Nanobody design against a nucleotidyltransferase domain-containing protein from Deinococci

Target sequence: MFNLERASEQAREHRVKRLELFGSAARGTPNPGDYDFLVEFEPLPPLEHGRMYLGLLDALEKLCDAKVDLLERTAIQNPYFLSAIEADRKVLYAA

Starting nanobody, numbered sequentially along the chain: QVQLVESGGGSVQAGGSLRLSCAASGNISSIKMMGWFRQAPGKEREGVAALILKYGITYYADSVKGRFTVSLDNAKNTVYLQMNSLKPEDTALYYCAADRVFGLFTLYLPGFIDYWGQGTQVTVSA

Backbone model:
């Protein structure tokens, strides 16, 4: 079962600055096959960054009981992608 | 298991172009990112370009932005690196990489990468 409140707790525990849901789950599609998250972490050293990313991914997959695509905001150099998801994005956590 | 086989390396004069290929085989359905790394003699392996497969999102290191283009041929499970306007400092062994996560951290921490090719040499002479 998916629990949005628990997702926000996991974001806090994993040094997340901002976590958003997008895609079909954010649009309210029943029984979405995948969950798509957009994440930005606090500034972290590379090793800690990797640990937080992988820990959060594991936690979200368990909470959603589904495949999770955890996309980092800083990986997106193309503004077209951000514009395309703007209407769907829902903030789950902001520090 | 995933196997990655690079090809297309070689020698070229500065200002020239090369296209690298990386054919992926095996259990590739779990792969979410493919990319290119390079290692010059005496240096650490560094991320050059990456493609996030689901969204078609590309990422480039600043040193190659505008000169290199990564692309995918889904029918052949092959990722390409088009390298234009090559410079002597681009000389390196180029590795194809594939990973089951989207994490940018892997570009600075190659030890987190799941799968590597054997590498293909690119040499750019002045």
């Amino acid at each position: 079962m998916f629990n949005l409140e628990r997702a926000s707790e996991q974001a806090r525990e994993h040094r997340v600055k901002r976590l958003e849901l997008f895609g079909s789950a954010a649009r309210g599609t029943p029984n979405p096959g995948d969950y798509d998250f957009l994440v930005e972490f606090e500034p972290l050293p590379p090793l800690e960054h990797g640990r937080m990313y992988l820990g959060l991914l594991d936690a979200l997959e368990k909470l959603c009981d589904a495949k999770v695509d955890l996309l980092e905001r800083t990986a997106i150099q193309n503004p077209y992608f951000l514009s395309a998801i703007e209407a769907d994005r829902k903030v789950l956590y902001a520090a | 298991q995933v196997q990655l086989v690079e090809s297309g390396g070689g020698s070229v004069q500065a200002g020239g172009s090369l296209r690298l290929s990386c054919a992926a085989s095996g259990n590739i359905s779990s792969i979410k990112m493919m990319g290119w790394f390079r290692q010059a003699p005496g240096k650490e392996r560094e991320g050059v370009a990456a493609l996030i497969l689901k969204y078609g999102i590309t990422y480039y290191a600043d040193s190659v932005k505008g000169r290199f283009t990564v692309s995918l041929d889904n029918a052949k499970n092959t990722v390409y690196l088009q390298m234009n306007s090559l410079k002597p400092e681009d000389t390196a062994l180029y590795y194809c990489a594939a990973d089951r996560v989207f994490g940018l951290f892997t570009l600075y921490l190659p030890g987190f990468i799941d799968y590597w090719g054997q590498g293909t040499q690119v040499t750019v002479s002045a």

All structures, and every verdict on whether a swap strengthened, weakened or preserved binding, were computed rather than measured.

Round 1. F105I replaced a CDR3 phenylalanine that lay against the target's helical residues H49, G50, Y53 and L54. With it in place, predicted binding fell relative to the starting design. The isoleucine kept no stable contact, probably because a short, branched side chain could not cover the surface the ring had.

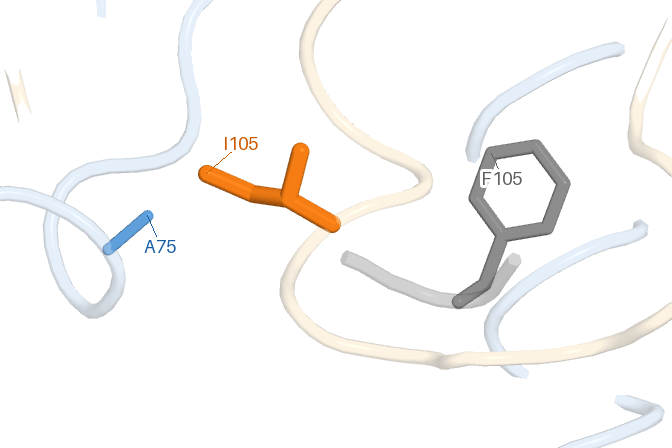
F105I near target A75, with the old binder overlaid on the new pose, the old side chain gray, the new one orange and target residues blue. In every panel, a dashed line is a polar contact in that particular model; a bond that most other predictions lack is treated as absent in the text.

Round 2. G103T added a side chain in CDR3, where glycine had only grazed target Y53 and E72. Modelled binding went down. The threonine met Y53 and hydrogen-bonded to E72, and binder Y55 gained a hydrogen bond to target D69. However, binder F105 lost target H49, so the added bulk may have disturbed the loop.

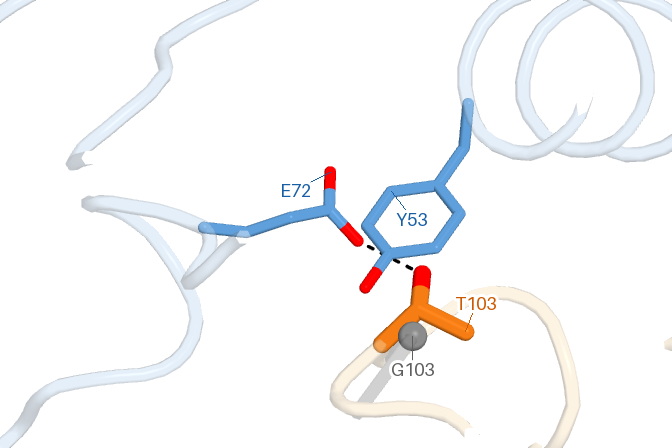
G103T with target Y53 and E72.

Round 3. F105M put methionine in place of the ring covering target H49, G50, Y53 and L54. In silico, affinity declined relative to the parent sequence. Binder Y59 picked up target A75, but the methionine never settled against the target, suggesting that a flexible hydrophobic chain was no substitute for a flat ring.

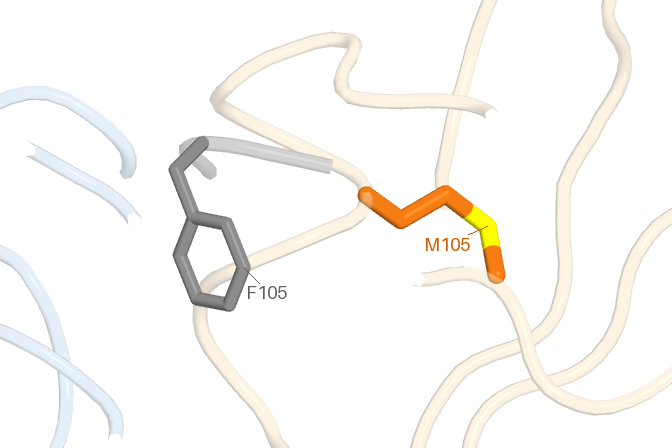
F105M, with the old binder overlaid on the new pose and no target residue near enough to draw.

Round 4. Y55F removed the hydroxyl from a CDR2 tyrosine that contacted target F22, L71 and F81 and hydrogen-bonded to D36. The predicted change in binding was an increase, and this became the parent sequence. The phenylalanine kept the hydrophobic contacts and rested against D36 and D69, while binder Y59 and Y108 reached target A75 and P46, respectively. The hydrogen bond may not have repaid the cost of stripping water from the hydroxyl.

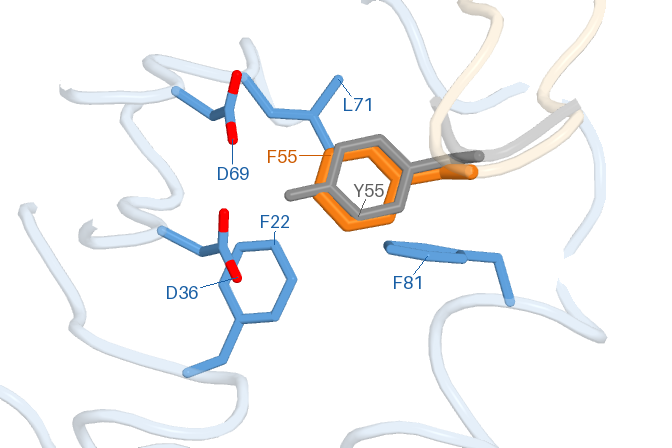
Y55F with target F22, D36, D69, L71 and F81.

Round 5. F102Y added a hydroxyl to a CDR3 residue whose backbone hydrogen-bonded to target Y53. The swap likely made the nanobody a looser binder than the parent sequence, by prediction. The tyrosine kept that bond, added one to D69 and touched L70 and L71, but binder I57, Y59 and Y108 each lost a contact. Accommodating the larger ring may have shifted the rest of the interface.

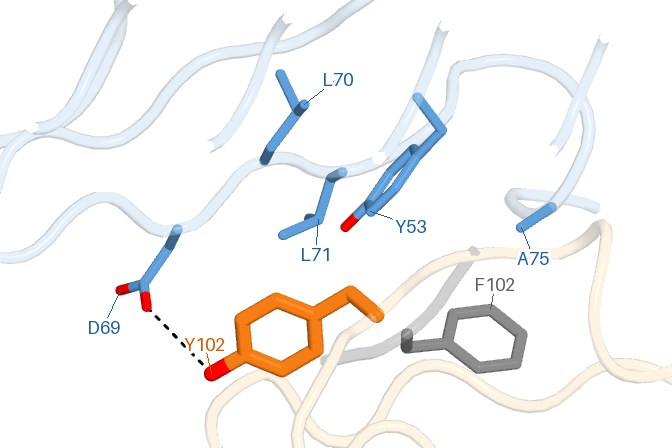
F102Y with target Y53, D69, L70, L71 and A75.

Round 6. T58N changed a CDR2 residue that only brushed target A75 and Q77. With the swap in place, computed binding stayed about level, and it was not kept. The asparagine was just as peripheral, which probably explained the indifference.

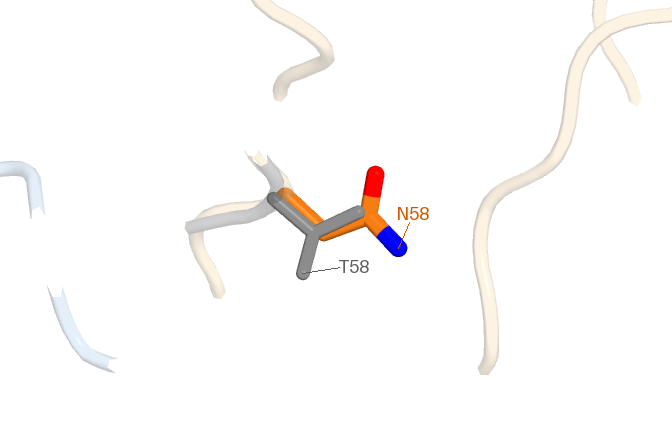
T58N, with no target residue near enough to draw.

Round 7. L104P replaced a CDR3 leucine that touched target E72, T74 and A75 and made a backbone hydrogen bond to E72. Predicted binding went down. Proline still touched E72 and A75, but the hydrogen bond and the T74 contact vanished, as did a few contacts elsewhere. Proline has no backbone NH to donate and restricts loop shape, and either could have mattered.

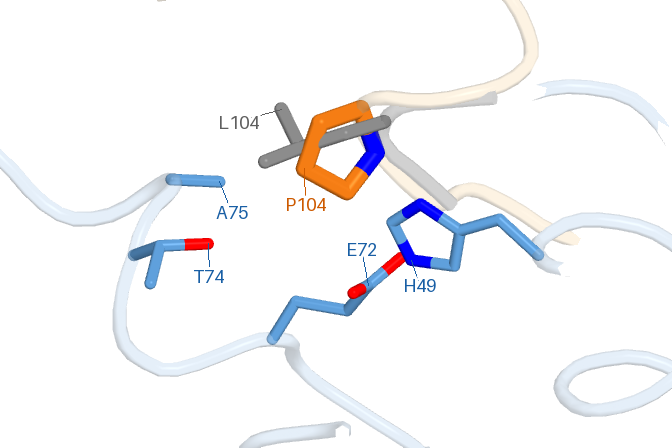
L104P with target H49, E72, T74 and A75.

Round 8. I57L rearranged a CDR2 side chain nestled against target L71, I76 and F81. In silico, affinity was on par with the parent sequence, which kept its isoleucine. Leucine held L71 and F81 but not I76, so greasy character seemed to matter more than exact branching.

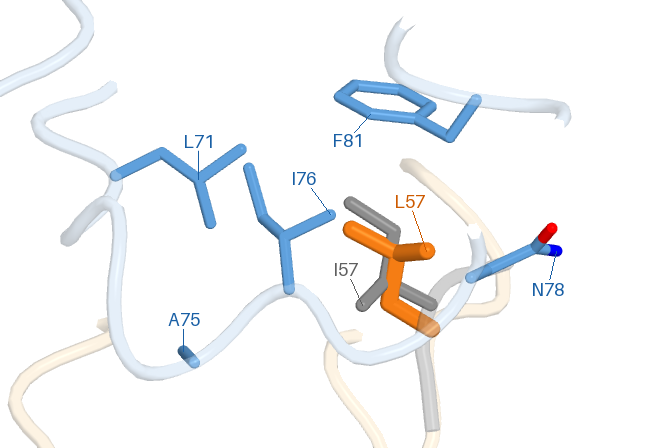
I57L with target L71, A75, I76, N78 and F81.

Round 9. L104F put a ring where leucine had met target E72, T74 and A75. The computed effect on binding was a decrease. The backbone bond to E72 survived, but the T74 contact went, binder F55 lost target D36 and D69, and binder I57 lost target L71. The ring may have been too bulky to let CDR2 stay seated.

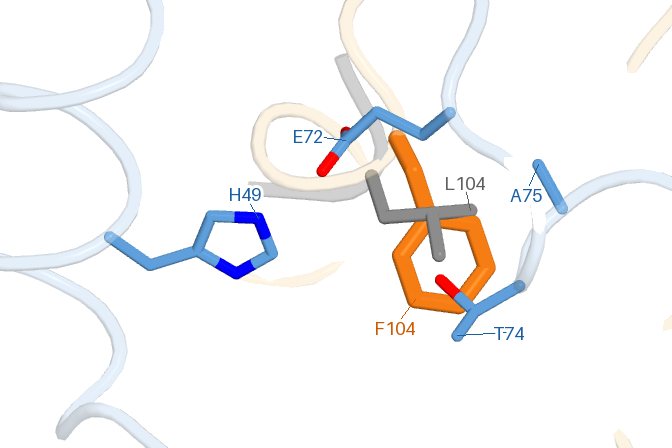
L104F with target H49, E72, T74 and A75.

Round 10. F105G removed the side chain that covered target H49, G50, Y53 and L54. The prediction was a far looser binder than the parent sequence. New backbone hydrogen bonds formed from binder G105 to target E72 and from binder G103 to target Y53. They apparently could not make up for the uncovered helix and the loss of binder Y59 and Y60 contacts with target Q77.

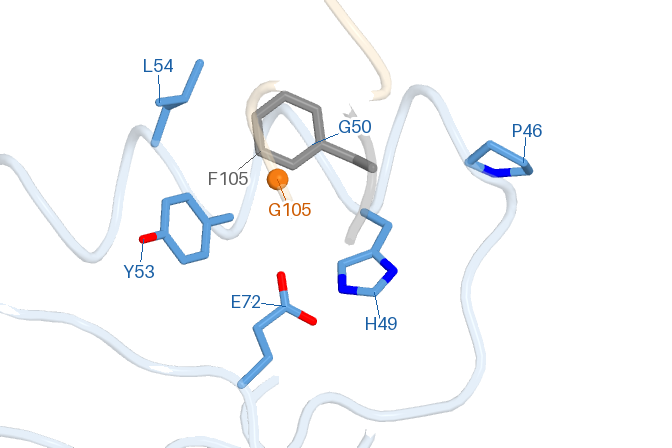
F105G with target P46, H49, G50, Y53, L54 and E72.

Round 11. Y59R exchanged a CDR2 tyrosine resting on target A75 and Q77 for arginine. With it in place, modelled binding fell. Arginine kept Q77 and hydrogen-bonded to the backbone of T74, but left A75, and binder F55 lost target D36. An exposed hydrogen bond was probably worth less than the ring's packing.

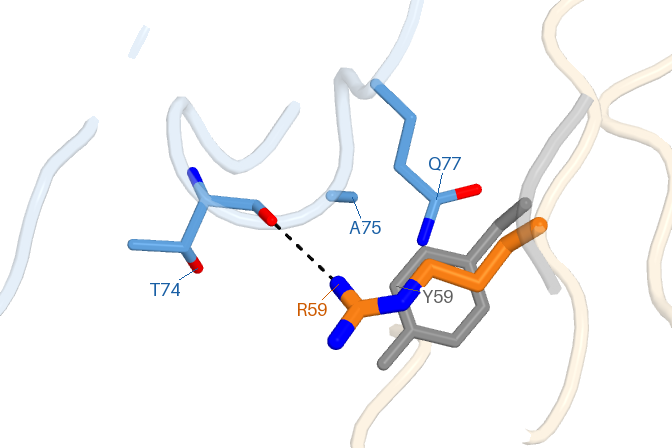
Y59R with target T74, A75 and Q77.

Round 12. I57K introduced a charge where isoleucine had sat against target L71, I76 and F81. Predicted binding went down sharply. The complex could not be modelled with confidence, so no new contacts could be trusted. Since leucine had been tolerated, the cost of burying a charge in this hydrophobic patch was a plausible cause.

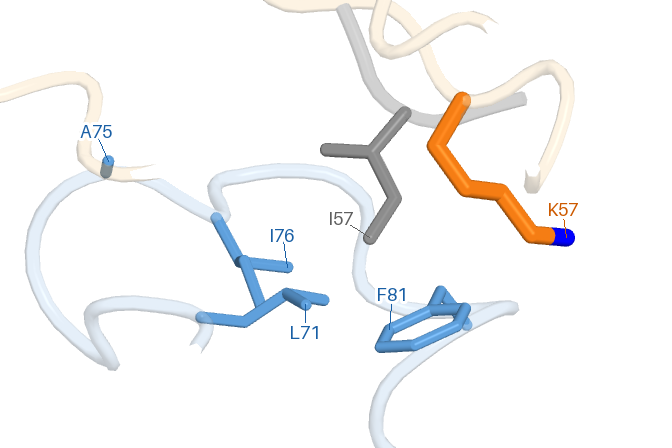
I57K with target L71, A75, I76 and F81.

Round 13. G103L placed a hydrophobic side chain at the glycine that skimmed target Y53 and E72. In silico, affinity declined relative to the parent sequence. Leucine contacted Y53 and binder F112 gained target G50, but binder F105 lost target H49 and L54, and binder L109 lost target L47. As with threonine, a side chain here seemed to unseat F105.

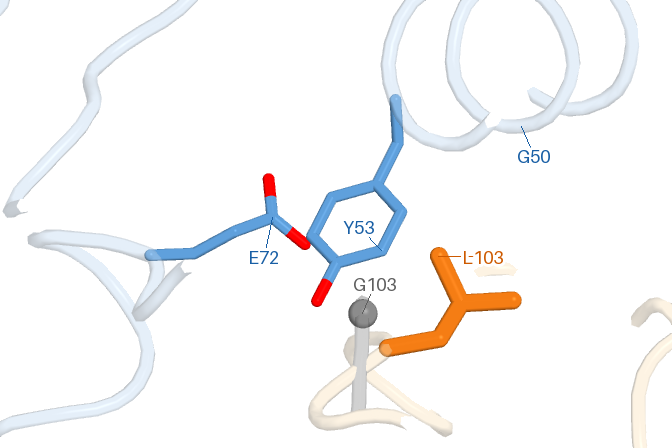
G103L with target G50, Y53 and E72.

Round 14. F105N put a small polar group in place of the ring on target H49, G50, Y53 and L54. The predicted change in binding was a large decrease. Asparagine made only glancing contact with G50 and E72. Like glycine, it fared worse than isoleucine or methionine, suggesting that hydrophobic bulk helped and an aromatic ring helped most.

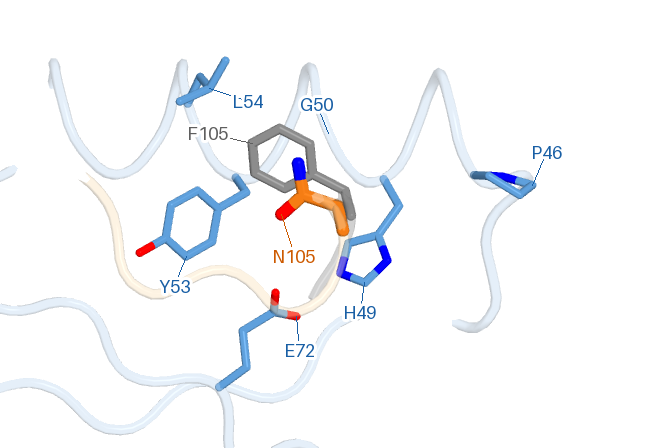
F105N with target P46, H49, G50, Y53, L54 and E72.

Round 15. F102D put an acid at the position whose backbone bonded to target Y53. The prediction was a tighter binder, and this became the parent sequence. Aspartate kept that bond and touched L71 and D69, despite sharing the latter's negative charge. Binder G103 and F105 gained backbone bonds to target Y53 and E72, respectively, and binder I52 reached target L71, although contacts with target T74 and H49 were lost. The smaller residue may have let the loop settle, but the contacts did not explain why the like charges were tolerated.

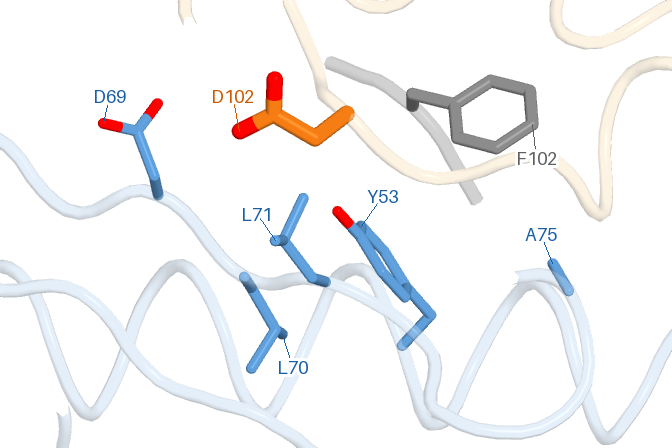
F102D with target Y53, D69, L70, L71 and A75.

Round 16. F55K replaced the ring lying among target F22, D36, D69, L71 and F81. With lysine in place, computed binding fell steeply. It touched F22 and L71 and formed a salt bridge with D36, but lost F81 and D69, while binder K54 lost its own bridge to D36. The swap seemingly just traded one salt bridge for another while giving up aromatic packing.

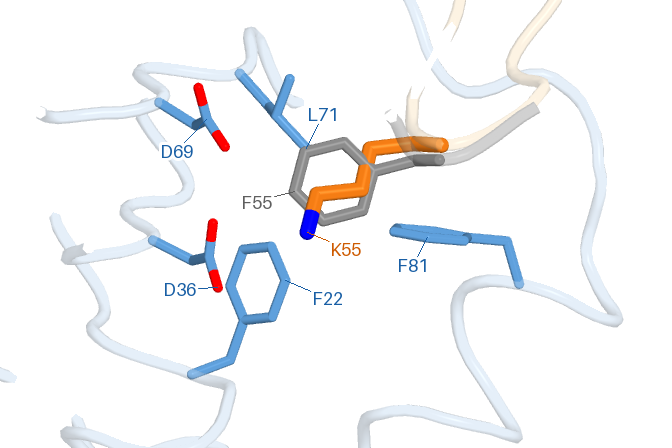
F55K with target F22, D36, D69, L71 and F81.

Round 17. L104I altered the branching of a residue that now touched target A75 and bonded through its backbone to E72. Predicted binding went up, and this became the parent sequence. Isoleucine kept both interactions and binder F105 regained target H49, though binder I52 and F55 lost target L71 and binder I57 lost target I76. The contacts alone did not explain the gain. Branching near the backbone may have steadied the loop without proline's missing NH or phenylalanine's bulk.

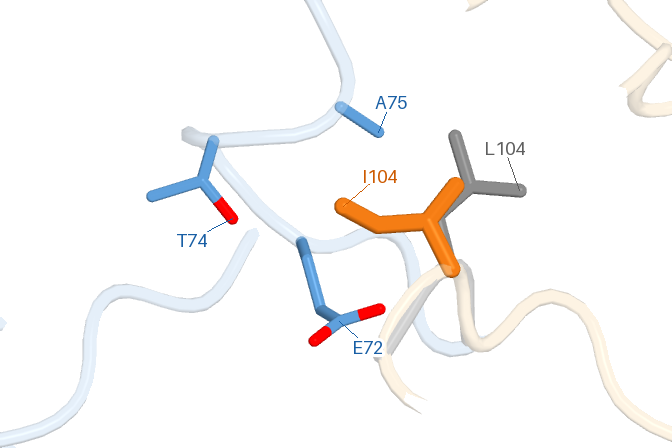
L104I with target E72, T74 and A75.

Round 18. F55Y restored the hydroxyl to a ring now contacting target F22, D36, D69 and F81. In silico, affinity declined relative to the parent sequence. Tyrosine recovered the hydrogen bond to D36 and the L71 contact, but neither it nor binder D102 packed against target D69 any longer. This agreed with round 4, again suggesting that the site preferred a nonpolar ring.

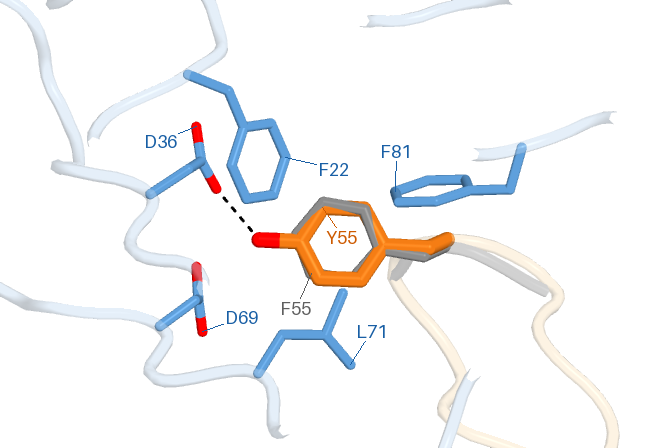
F55Y with target F22, D36, D69, L71 and F81.

Round 19. K54Q neutralized a CDR2 lysine that formed salt bridges with target D34, D36 and D69. The modelled effect on binding was a decrease. Glutamine managed only a hydrogen bond to D69, probably a poor replacement for a positive charge facing an acidic cluster.

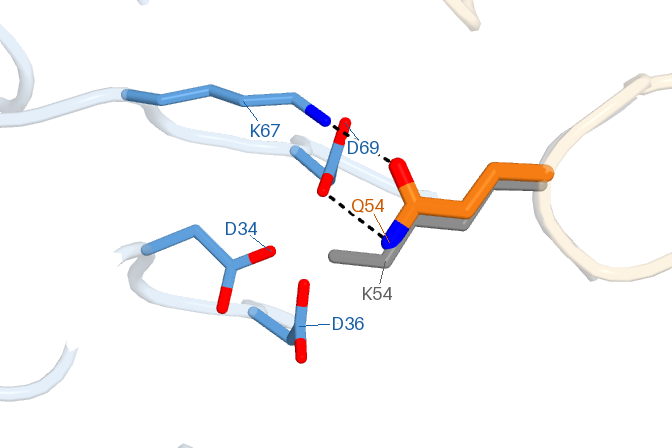
K54Q with target D34, D36, K67 and D69.

The best design overall carried Y55F, F102D and L104I. It had a confidently modelled interface and was predicted to bind far better than the start.

Final sequence: QVQLVESGGGSVQAGGSLRLSCAASGNISSIKMMGWFRQAPGKEREGVAALILKFGITYYADSVKGRFTVSLDNAKNTVYLQMNSLKPEDTALYYCAADRVDGIFTLYLPGFIDYWGQGTQVTVSA

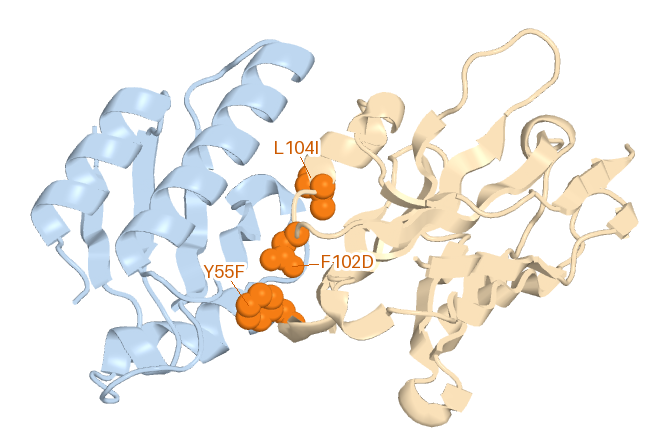
The final complex, with the target pale blue, the binder pale orange and the side chains that differ from the start as orange spheres.

In CDR2, the predictions favored a positive charge at binder position 54, facing target D34, D36 and D69. They favored phenylalanine at 55 against target F22 and F81, isoleucine or leucine at 57 against target L71 and F81, and tyrosine over arginine at 59. Binder K32 in CDR1 also paired with target D69, but was never varied.

In CDR3, they favored phenylalanine at 105 on the target's H49 to L54 helix, aspartate over either ring at 102, glycine at 103 and isoleucine at 104, with backbone hydrogen bonds to target Y53 and E72. Binder V101, L109 and F112 added hydrophobic contacts, though their importance went untested. The predictions argued against lysine at 55 or 57, extra bulk at 102 to 104, proline at 104 and removing the ring at 105. A new hydrogen bond or salt bridge was not, by itself, a reliable sign of better predicted binding.